Editing a nanobody against a DUF503 protein

The surface this nanobody covered was made of a helix and the strand beside it, on a DUF503 domain-containing protein from Thermodesulfobacteriota. The helix offered mostly polar and charged side chains, while the strand mixed charged and hydrophobic ones. All structures and outcomes here were computed, and none was measured in an experiment.

Target sequence: MVVGIAKIEIFFPEPNSLKSKRKILKALIHKLESQFKKISLAEVDGHDLWQKTTLGISIVGKDQKFVDSKLTSILNFIKNDGNIEIIKAEIDFISY

Starting nanobody: EVQLVESGGGLVQAGGFLRLSCELRGSTLSVNSMAWFRQAPGKEREFVAGMGSTTRYAEFVKGRFTISRDNAKSTVYLQMSSLKPEDTAIYFCARVLEGTRGPGGFTALYWGRGTQVTVSS

This is the structural model for those sequences.
Amino acid sequence: MVVGIAKIEIFFPEPNSLKSKRKILKALIHKLESQFKKISLAEVDGHDLWQKTTLGISIVGKDQKFVDSKLTSILNFIKNDGNIEIIKAEIDFISY
Amino acid sequence: EVQLVESGGGLVQAGGFLRLSCELRGSTLSVNSMAWFRQAPGKEREFVAGMGSTTRYAEFVKGRFTISRDNAKSTVYLQMSSLKPEDTAIYFCARVLEGTRGPGGFTALYWGRGTQVTVSS
């Protein structure tokens, strides 16, 4: 089995307060949890930043091809949200 | 552990040519955006060429280098011609996300080990 890990740094171009950034982020997280089943998702940094956050995502799958394909779909979904921009993303795979 | 394996580097005289290869293992090349970066001694890693929905080149290599892919071999190529001593660097293949703020509009997701290119005068 393979565990896929993604660390995604996100920029919020429009919010002018922490409250408005958190609203956009909550909406993004809800969409991700609705569209992609059996993922682990957390904000791992940037809780107090107006225009940035870092998300951590992990998934498990049968092989690296499956896990890479699913992470790619998740990254494209985030990229196409329309209210955010990805400024950095890294992925890695761990075989067990 | 996705593996990107670069090859084809070496020593070449100025004005010469090289073809770099990058094999993608553990994923499907046809659905992935790929790019080449390079790092000269004492410098930061910089974008060279990328291939996604469109093909893009850094200003400094326009007209001299061509990126291409062979999906049947899961391989991306960088054809380099008219090489100059300033092209001396370690060349890295990367799987990238297209349509981001990164160099050339790409964000590197994971990297190969790199292949050394040395251009003598």

Residues are numbered sequentially along each chain, without an antibody numbering scheme. At the start, the binder's N-terminus and CDR1 loop met the target's helix at Q64, K65 and D68. Its CDR3 loop lay across both the helix and the strand, reaching target residues from D68 to F93. Each trial made swaps in the parent, meaning the best design so far.

Trial 1 was L109R. The binder's L109, in CDR3, rested against the target's L75, A89 and I91, and shared a backbone hydrogen bond with I91. The predicted outcome was a steep decline in binding. No reliable pose emerged, possibly because arginine brought a charge into a hydrophobic patch that could not make up for the loss of surrounding water.

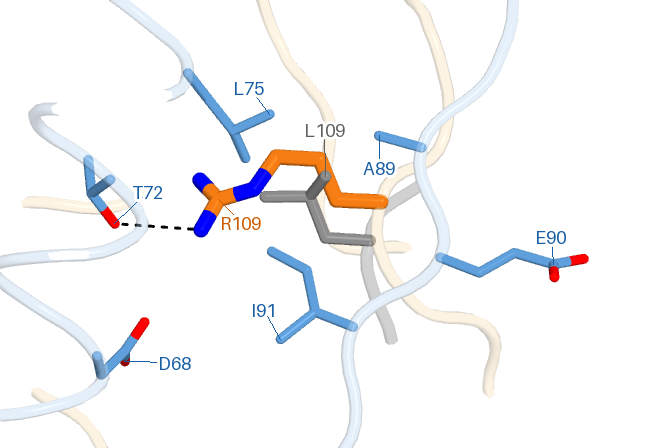
L109R, with the old side chain in gray, the new one in orange, and target residues including L75, A89 and I91 in blue. Only one of the repeated predictions is pictured each time, with dashes for its possible hydrogen bonds; only those that persist from model to model count as bonds in the text.

Trial 2, L109N, replaced the same leucine between the target's L75, A89 and I91. With this swap, the nanobody was expected to bind far less strongly, and its position on the target was again uncertain. Asparagine is neutral, which suggested that the patch disfavored small polar groups as well as charge.

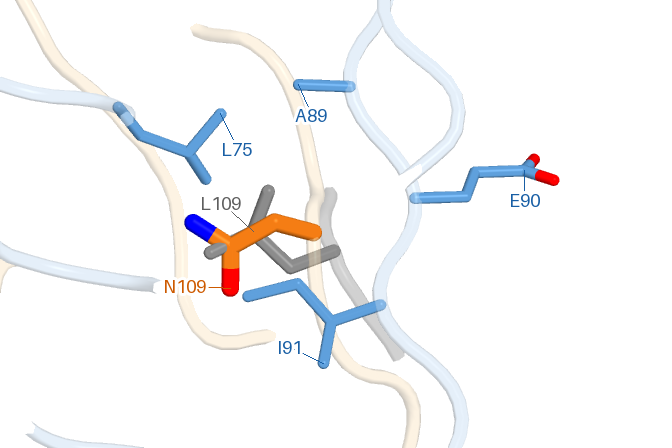
L109N beside the target's L75, A89, E90 and I91.

Trial 3 combined G26L/T107V. In CDR1, G26 had a backbone hydrogen bond with the target's K65, while T107 in CDR3 leaned on the target's K88. The pair made predicted binding stronger and was carried forward.

The new L26 lay against the target's Q64, and V107 touched its K88 and A89. The binder's R101 gained a backbone hydrogen bond with target I86 and contact with I87, while the binder's V2 let go of target Q64 and F93. Added nonpolar contact may have helped at either site, but neither swap was tested alone.

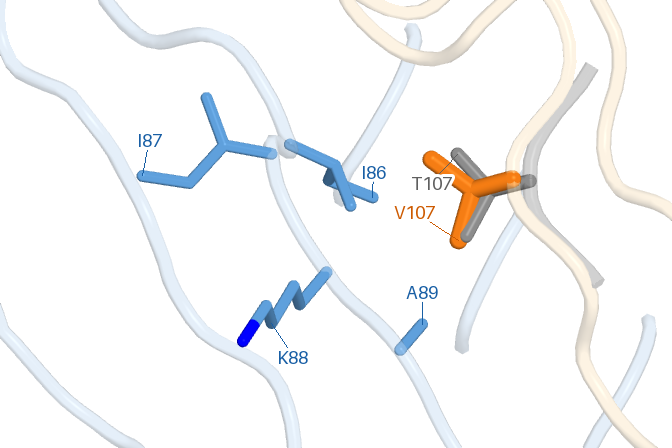
T107V alongside the target's I86, I87, K88 and A89.

Trial 4 was L26Q/Y110W. The parent's L26 touched the target's Q64, and its CDR3 residue Y110 sat on the target's I91 and F93. Once the binder took on both swaps, its modelled engagement was impaired.

Q26 only grazed target Q64. W110 kept target I91 but exchanged F93 for D92, and the binder's V107 picked up target I87. Trading an aromatic neighbor for an acidic one may have suited the large ring poorly, though the thinner contact at position 26 could also have mattered.

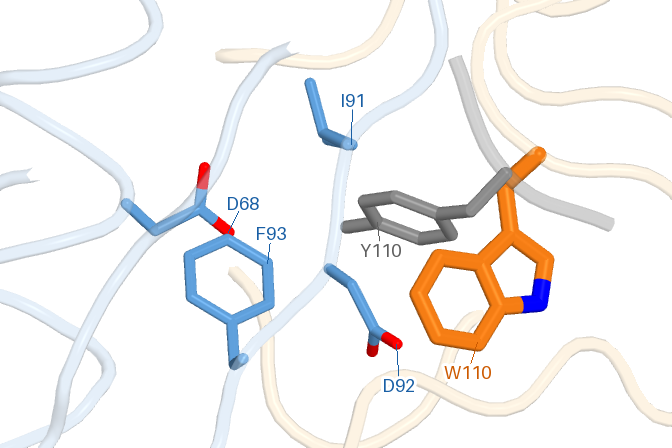
Y110W with the target's D68, I91, D92 and F93.

Trial 5, E98Q, removed the charge from a CDR3 residue that met the target's K79 through a backbone hydrogen bond. The computed result was essentially no change in binding, and the parent stayed. That bond survived, although the binder's L97 lost touch with the target's K79 and I86. The glutamate's charge apparently added little, despite the nearby lysine.

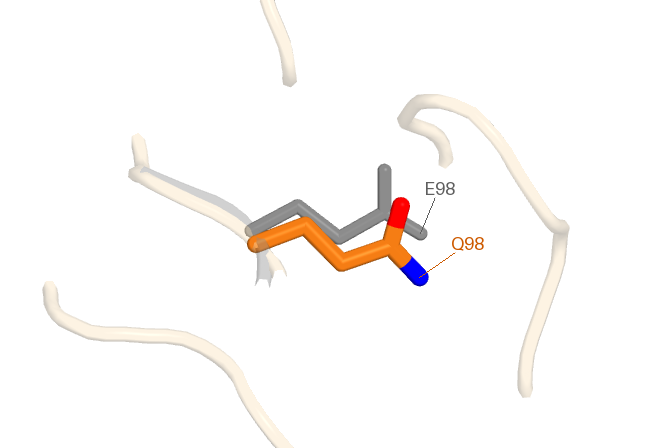
E98Q on the binder, with no target residue near enough to be drawn.

Trial 6, L97A, shortened the CDR3 leucine that rested on the target's K79 and I86 in the parent. Edited this way, the binder was predicted to hold the target much less strongly. It could not be placed with confidence, but a plausible reason is that alanine was too short to span the space between helix and strand.

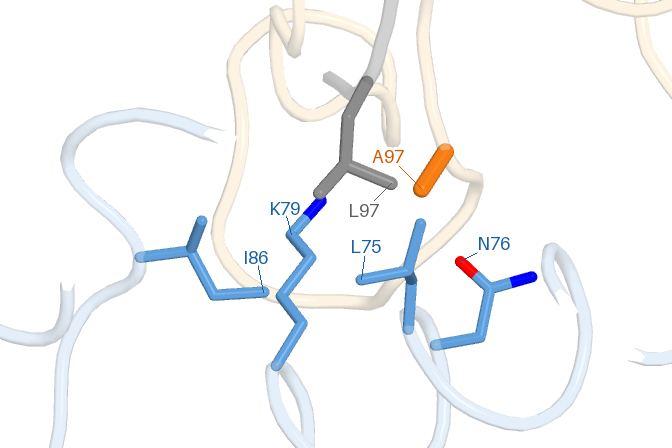
L97A near the target's L75, N76, K79 and I86.

Trial 7 was L109Y, at the leucine facing the target's L75, A89 and I91. The swap strengthened modelled binding, and this design became the parent.

Tyrosine kept those neighbors and the backbone bond with target I91. Elsewhere, the binder's E1 and Q3 gained hydrogen bonds to the target's Q64 and D68, respectively, and its T100 reached target K79. The binder's R101 lost its bond with target I86, and V107 left target A89. The broad ring may have covered the hydrophobic patch more fully, although the shifts elsewhere could also have contributed.

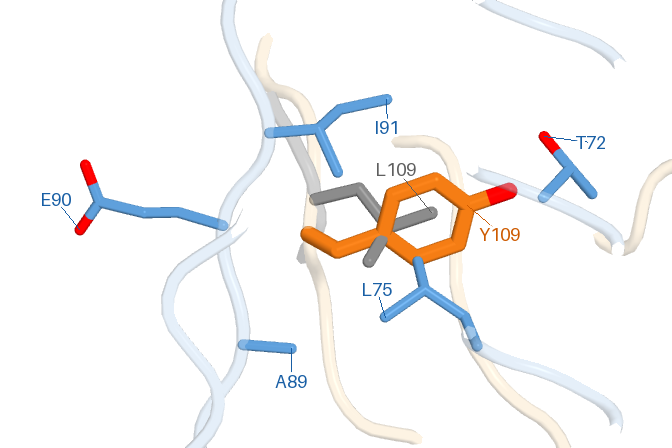
L109Y among the target's T72, L75, A89, E90 and I91.

Trial 8 paired R95E/L97W in CDR3. R95 formed a salt bridge with the target's D68 and a hydrogen bond to its T72, while L97 now touched the target's L75 and I86. With these swaps, engagement was expected to be severely impaired, and there was no dependable pose to inspect. Glutamate would probably repel the target's D68, and tryptophan might crowd the leucine's space, but the two effects could not be separated.

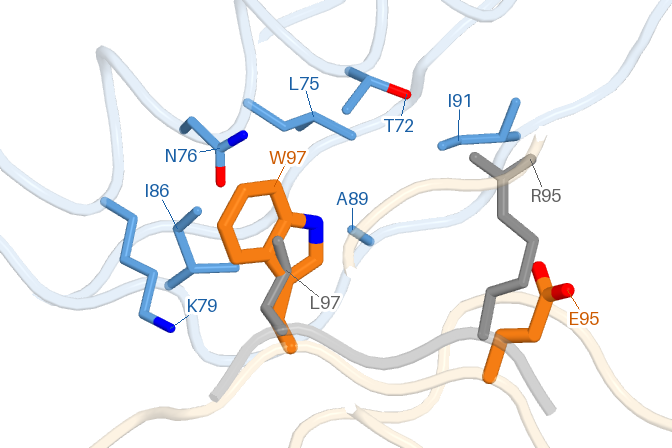
R95E/L97W with target residues including T72, L75, K79 and I86.

Trial 9, V107F, enlarged the valine lying along the target's I87 and K88. The predicted outcome was a decline in binding. Phenylalanine touched the target's strand from I86 through A89, but the binder's L97 lost its own contact with I86. The ring may have competed with that leucine for room, so that touching more residues gave a poorer overall fit.

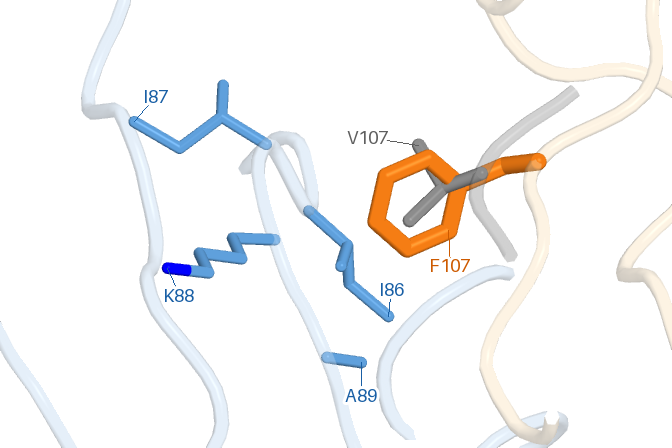
V107F alongside the target's I86, I87, K88 and A89.

Trial 10, Y109K, replaced the ring covering the target's L75, A89 and I91. Carrying lysine, the nanobody was predicted to bind far less strongly, and no convincing complex appeared. As with arginine, a long hydrocarbon stem seemed unable to compensate for a charged tip at this patch.

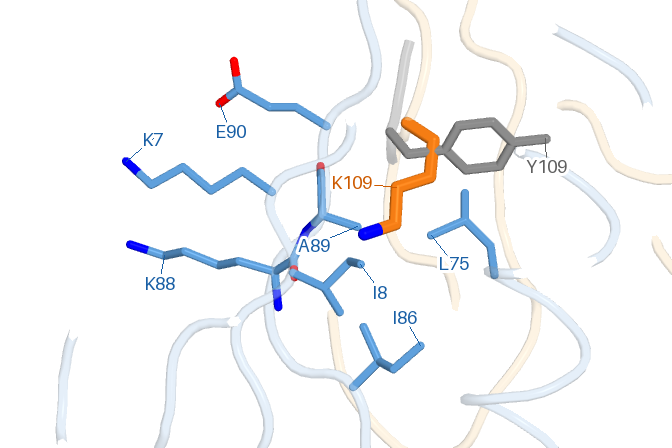
Y109K laid onto the parent's pose, with target residues including L75, I86, K88 and A89.

Trial 11 was S27T/Y109S. In CDR1, S27 hydrogen-bonded to the target's D68, while Y109 sat on the target's L75, A89 and I91. Together the swaps made computed binding much weaker.

T27 kept the bond to target D68. S109 kept the backbone bond with target I91 but lost the side-chain packing, and the binder's T100 left target K79. The uncovered hydrophobic patch was the likelier cause, although S27T was never tried alone.

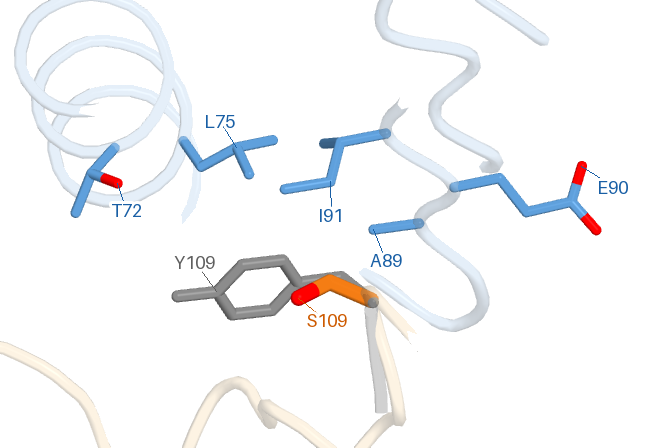
Y109S beside the target's T72, L75, A89, E90 and I91.

Trial 12, S27D/Y109N, again changed the serine bonded to the target's D68 and the tyrosine on its hydrophobic patch. When the binder took on this pair, its predicted engagement was greatly impaired.

N109 retained the tyrosine's contacts, but D27 lost the bond to target D68 and merely brushed K65. The binder's E1, Q3 and L26 gave up their earlier contacts, while its L26, S30 and R101 gained backbone hydrogen bonds to the target's K65, D68 and I86, respectively. Repulsion between the aspartates and burial of a polar amide were both plausible costs, the second consistent with trial 2.

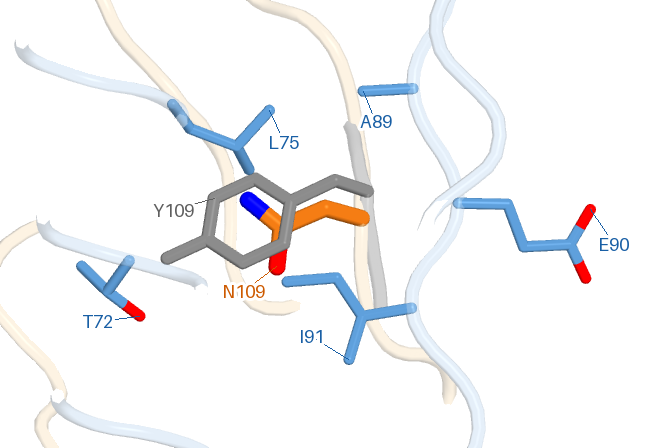
Y109N with the target's T72, L75, A89, E90 and I91.

Trial 13 was L26Q/Y110F, changing the leucine against the target's Q64 and the tyrosine against its I91 and F93. The modelled outcome was about the same binding, so the parent was retained.

Q26 only skimmed target K65, and the binder's E1 lost its bond to target Q64. F110 kept both of the tyrosine's partners, suggesting that the hydroxyl was dispensable. Since L26Q was tolerated here, tryptophan became the likelier cause of the decline in trial 4, though the parents differed.

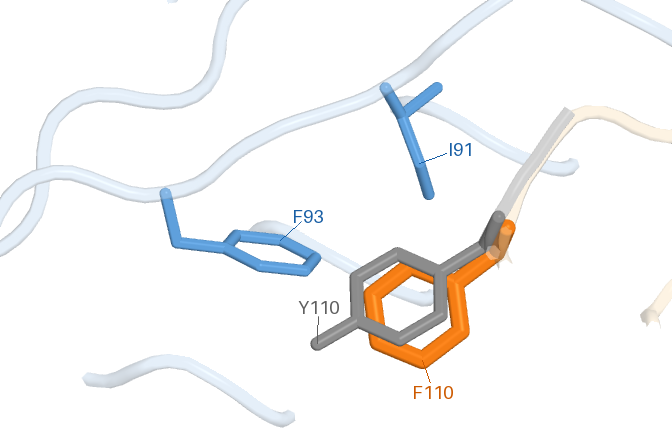
Y110F against the target's I91 and F93.

Trial 15 and the others used single or paired swaps in the same way; trial 14 paired R95E/Y109H. The binder's R95 held the target's D68 and T72, and its Y109 covered the target's L75, A89 and I91. So edited, the nanobody was expected to bind much less strongly, and its pose was unresolved. Both designs containing R95E had now fared badly, as charge repulsion would suggest, but histidine's smaller, more polar ring could also have been responsible here.

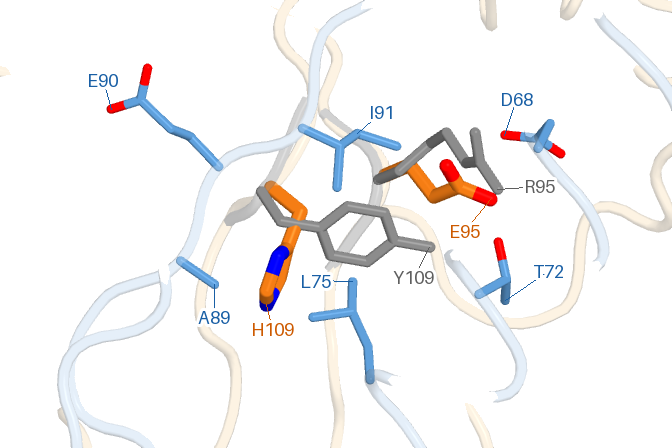
R95E/Y109H laid onto the parent's pose, with target residues including D68, T72, L75 and I91.

Trial 15, L26I, moved the branch point of the CDR1 side chain touching the target's Q64. This made predicted binding stronger, and the swap was kept. I26 contacted both Q64 and K65 of the target. Branching nearer the backbone may have fitted better against the hydrocarbon portions of those polar residues.

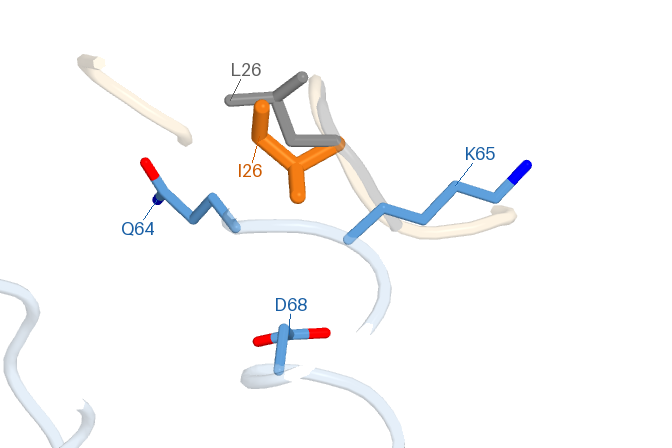
L26I near the target's Q64, K65 and D68.

Trial 16 was E98W, at the glutamate with a backbone hydrogen bond to the target's K79. With tryptophan there, computed engagement was impaired. The bond remained and the ring found no new partner, so the contacts did not explain the decline.

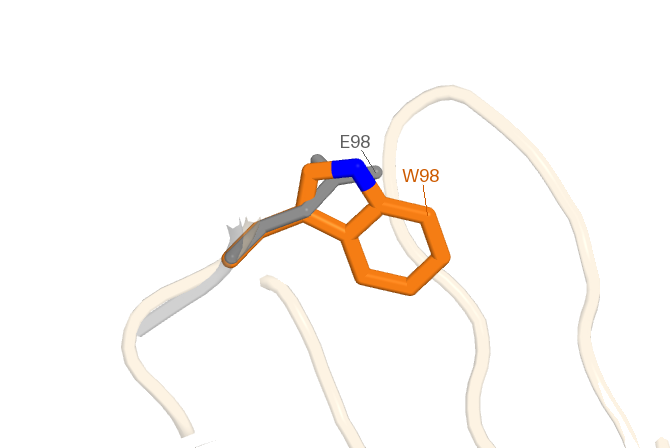
E98W on the binder, with no target residue close enough to show.

Trial 17, L97P, replaced the leucine resting on the target's I86. The predicted result was a large drop in binding, with no trustworthy pose. Proline lacks leucine's reach, as alanine did, and its constrained backbone may also have distorted CDR3.

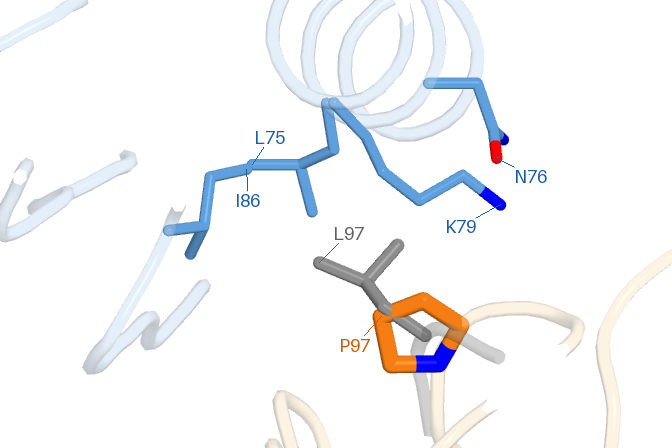
L97P laid onto the parent's pose, with the target's L75, N76, K79 and I86.

The best design was the one from trial 15, carrying G26I/T107V/L109Y relative to the start. It was predicted to bind far better than the starting nanobody, with a confidently modelled interface.

Final nanobody: EVQLVESGGGLVQAGGFLRLSCELRISTLSVNSMAWFRQAPGKEREFVAGMGSTTRYAEFVKGRFTISRDNAKSTVYLQMSSLKPEDTAIYFCARVLEGTRGPGGFVAYYWGRGTQVTVSS

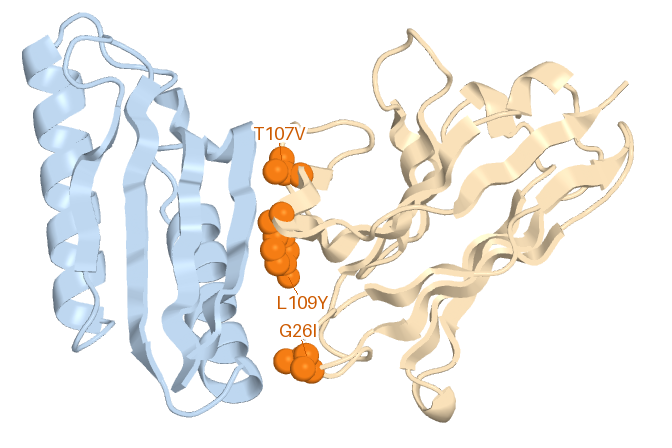
The final complex, with the target in pale blue, the binder in pale orange and the side chains that differ from the start as orange spheres.

For this target, the predictions favored a binder with a sizeable, uncharged, largely hydrophobic side chain at position 109, covering the target's L75, A89 and I91 while its backbone bonded with I91. Tyrosine did best, followed by leucine. They also favored keeping leucine at binder position 97, near target I86, and probably arginine at 95, opposite target D68, although that arginine was only changed alongside other swaps.

Around this core, the favored binder had isoleucine at 26 against the helix, a compact valine at 107 along the strand, and tyrosine at 110 against target I91 and F93, where phenylalanine also seemed acceptable. Position 98 accepted glutamate or glutamine. The predictions argued against charged or small polar residues at 109, alanine or proline at 97, tryptophan at 98 and phenylalanine at 107, and less certainly against glutamate at 95 and tryptophan at 110.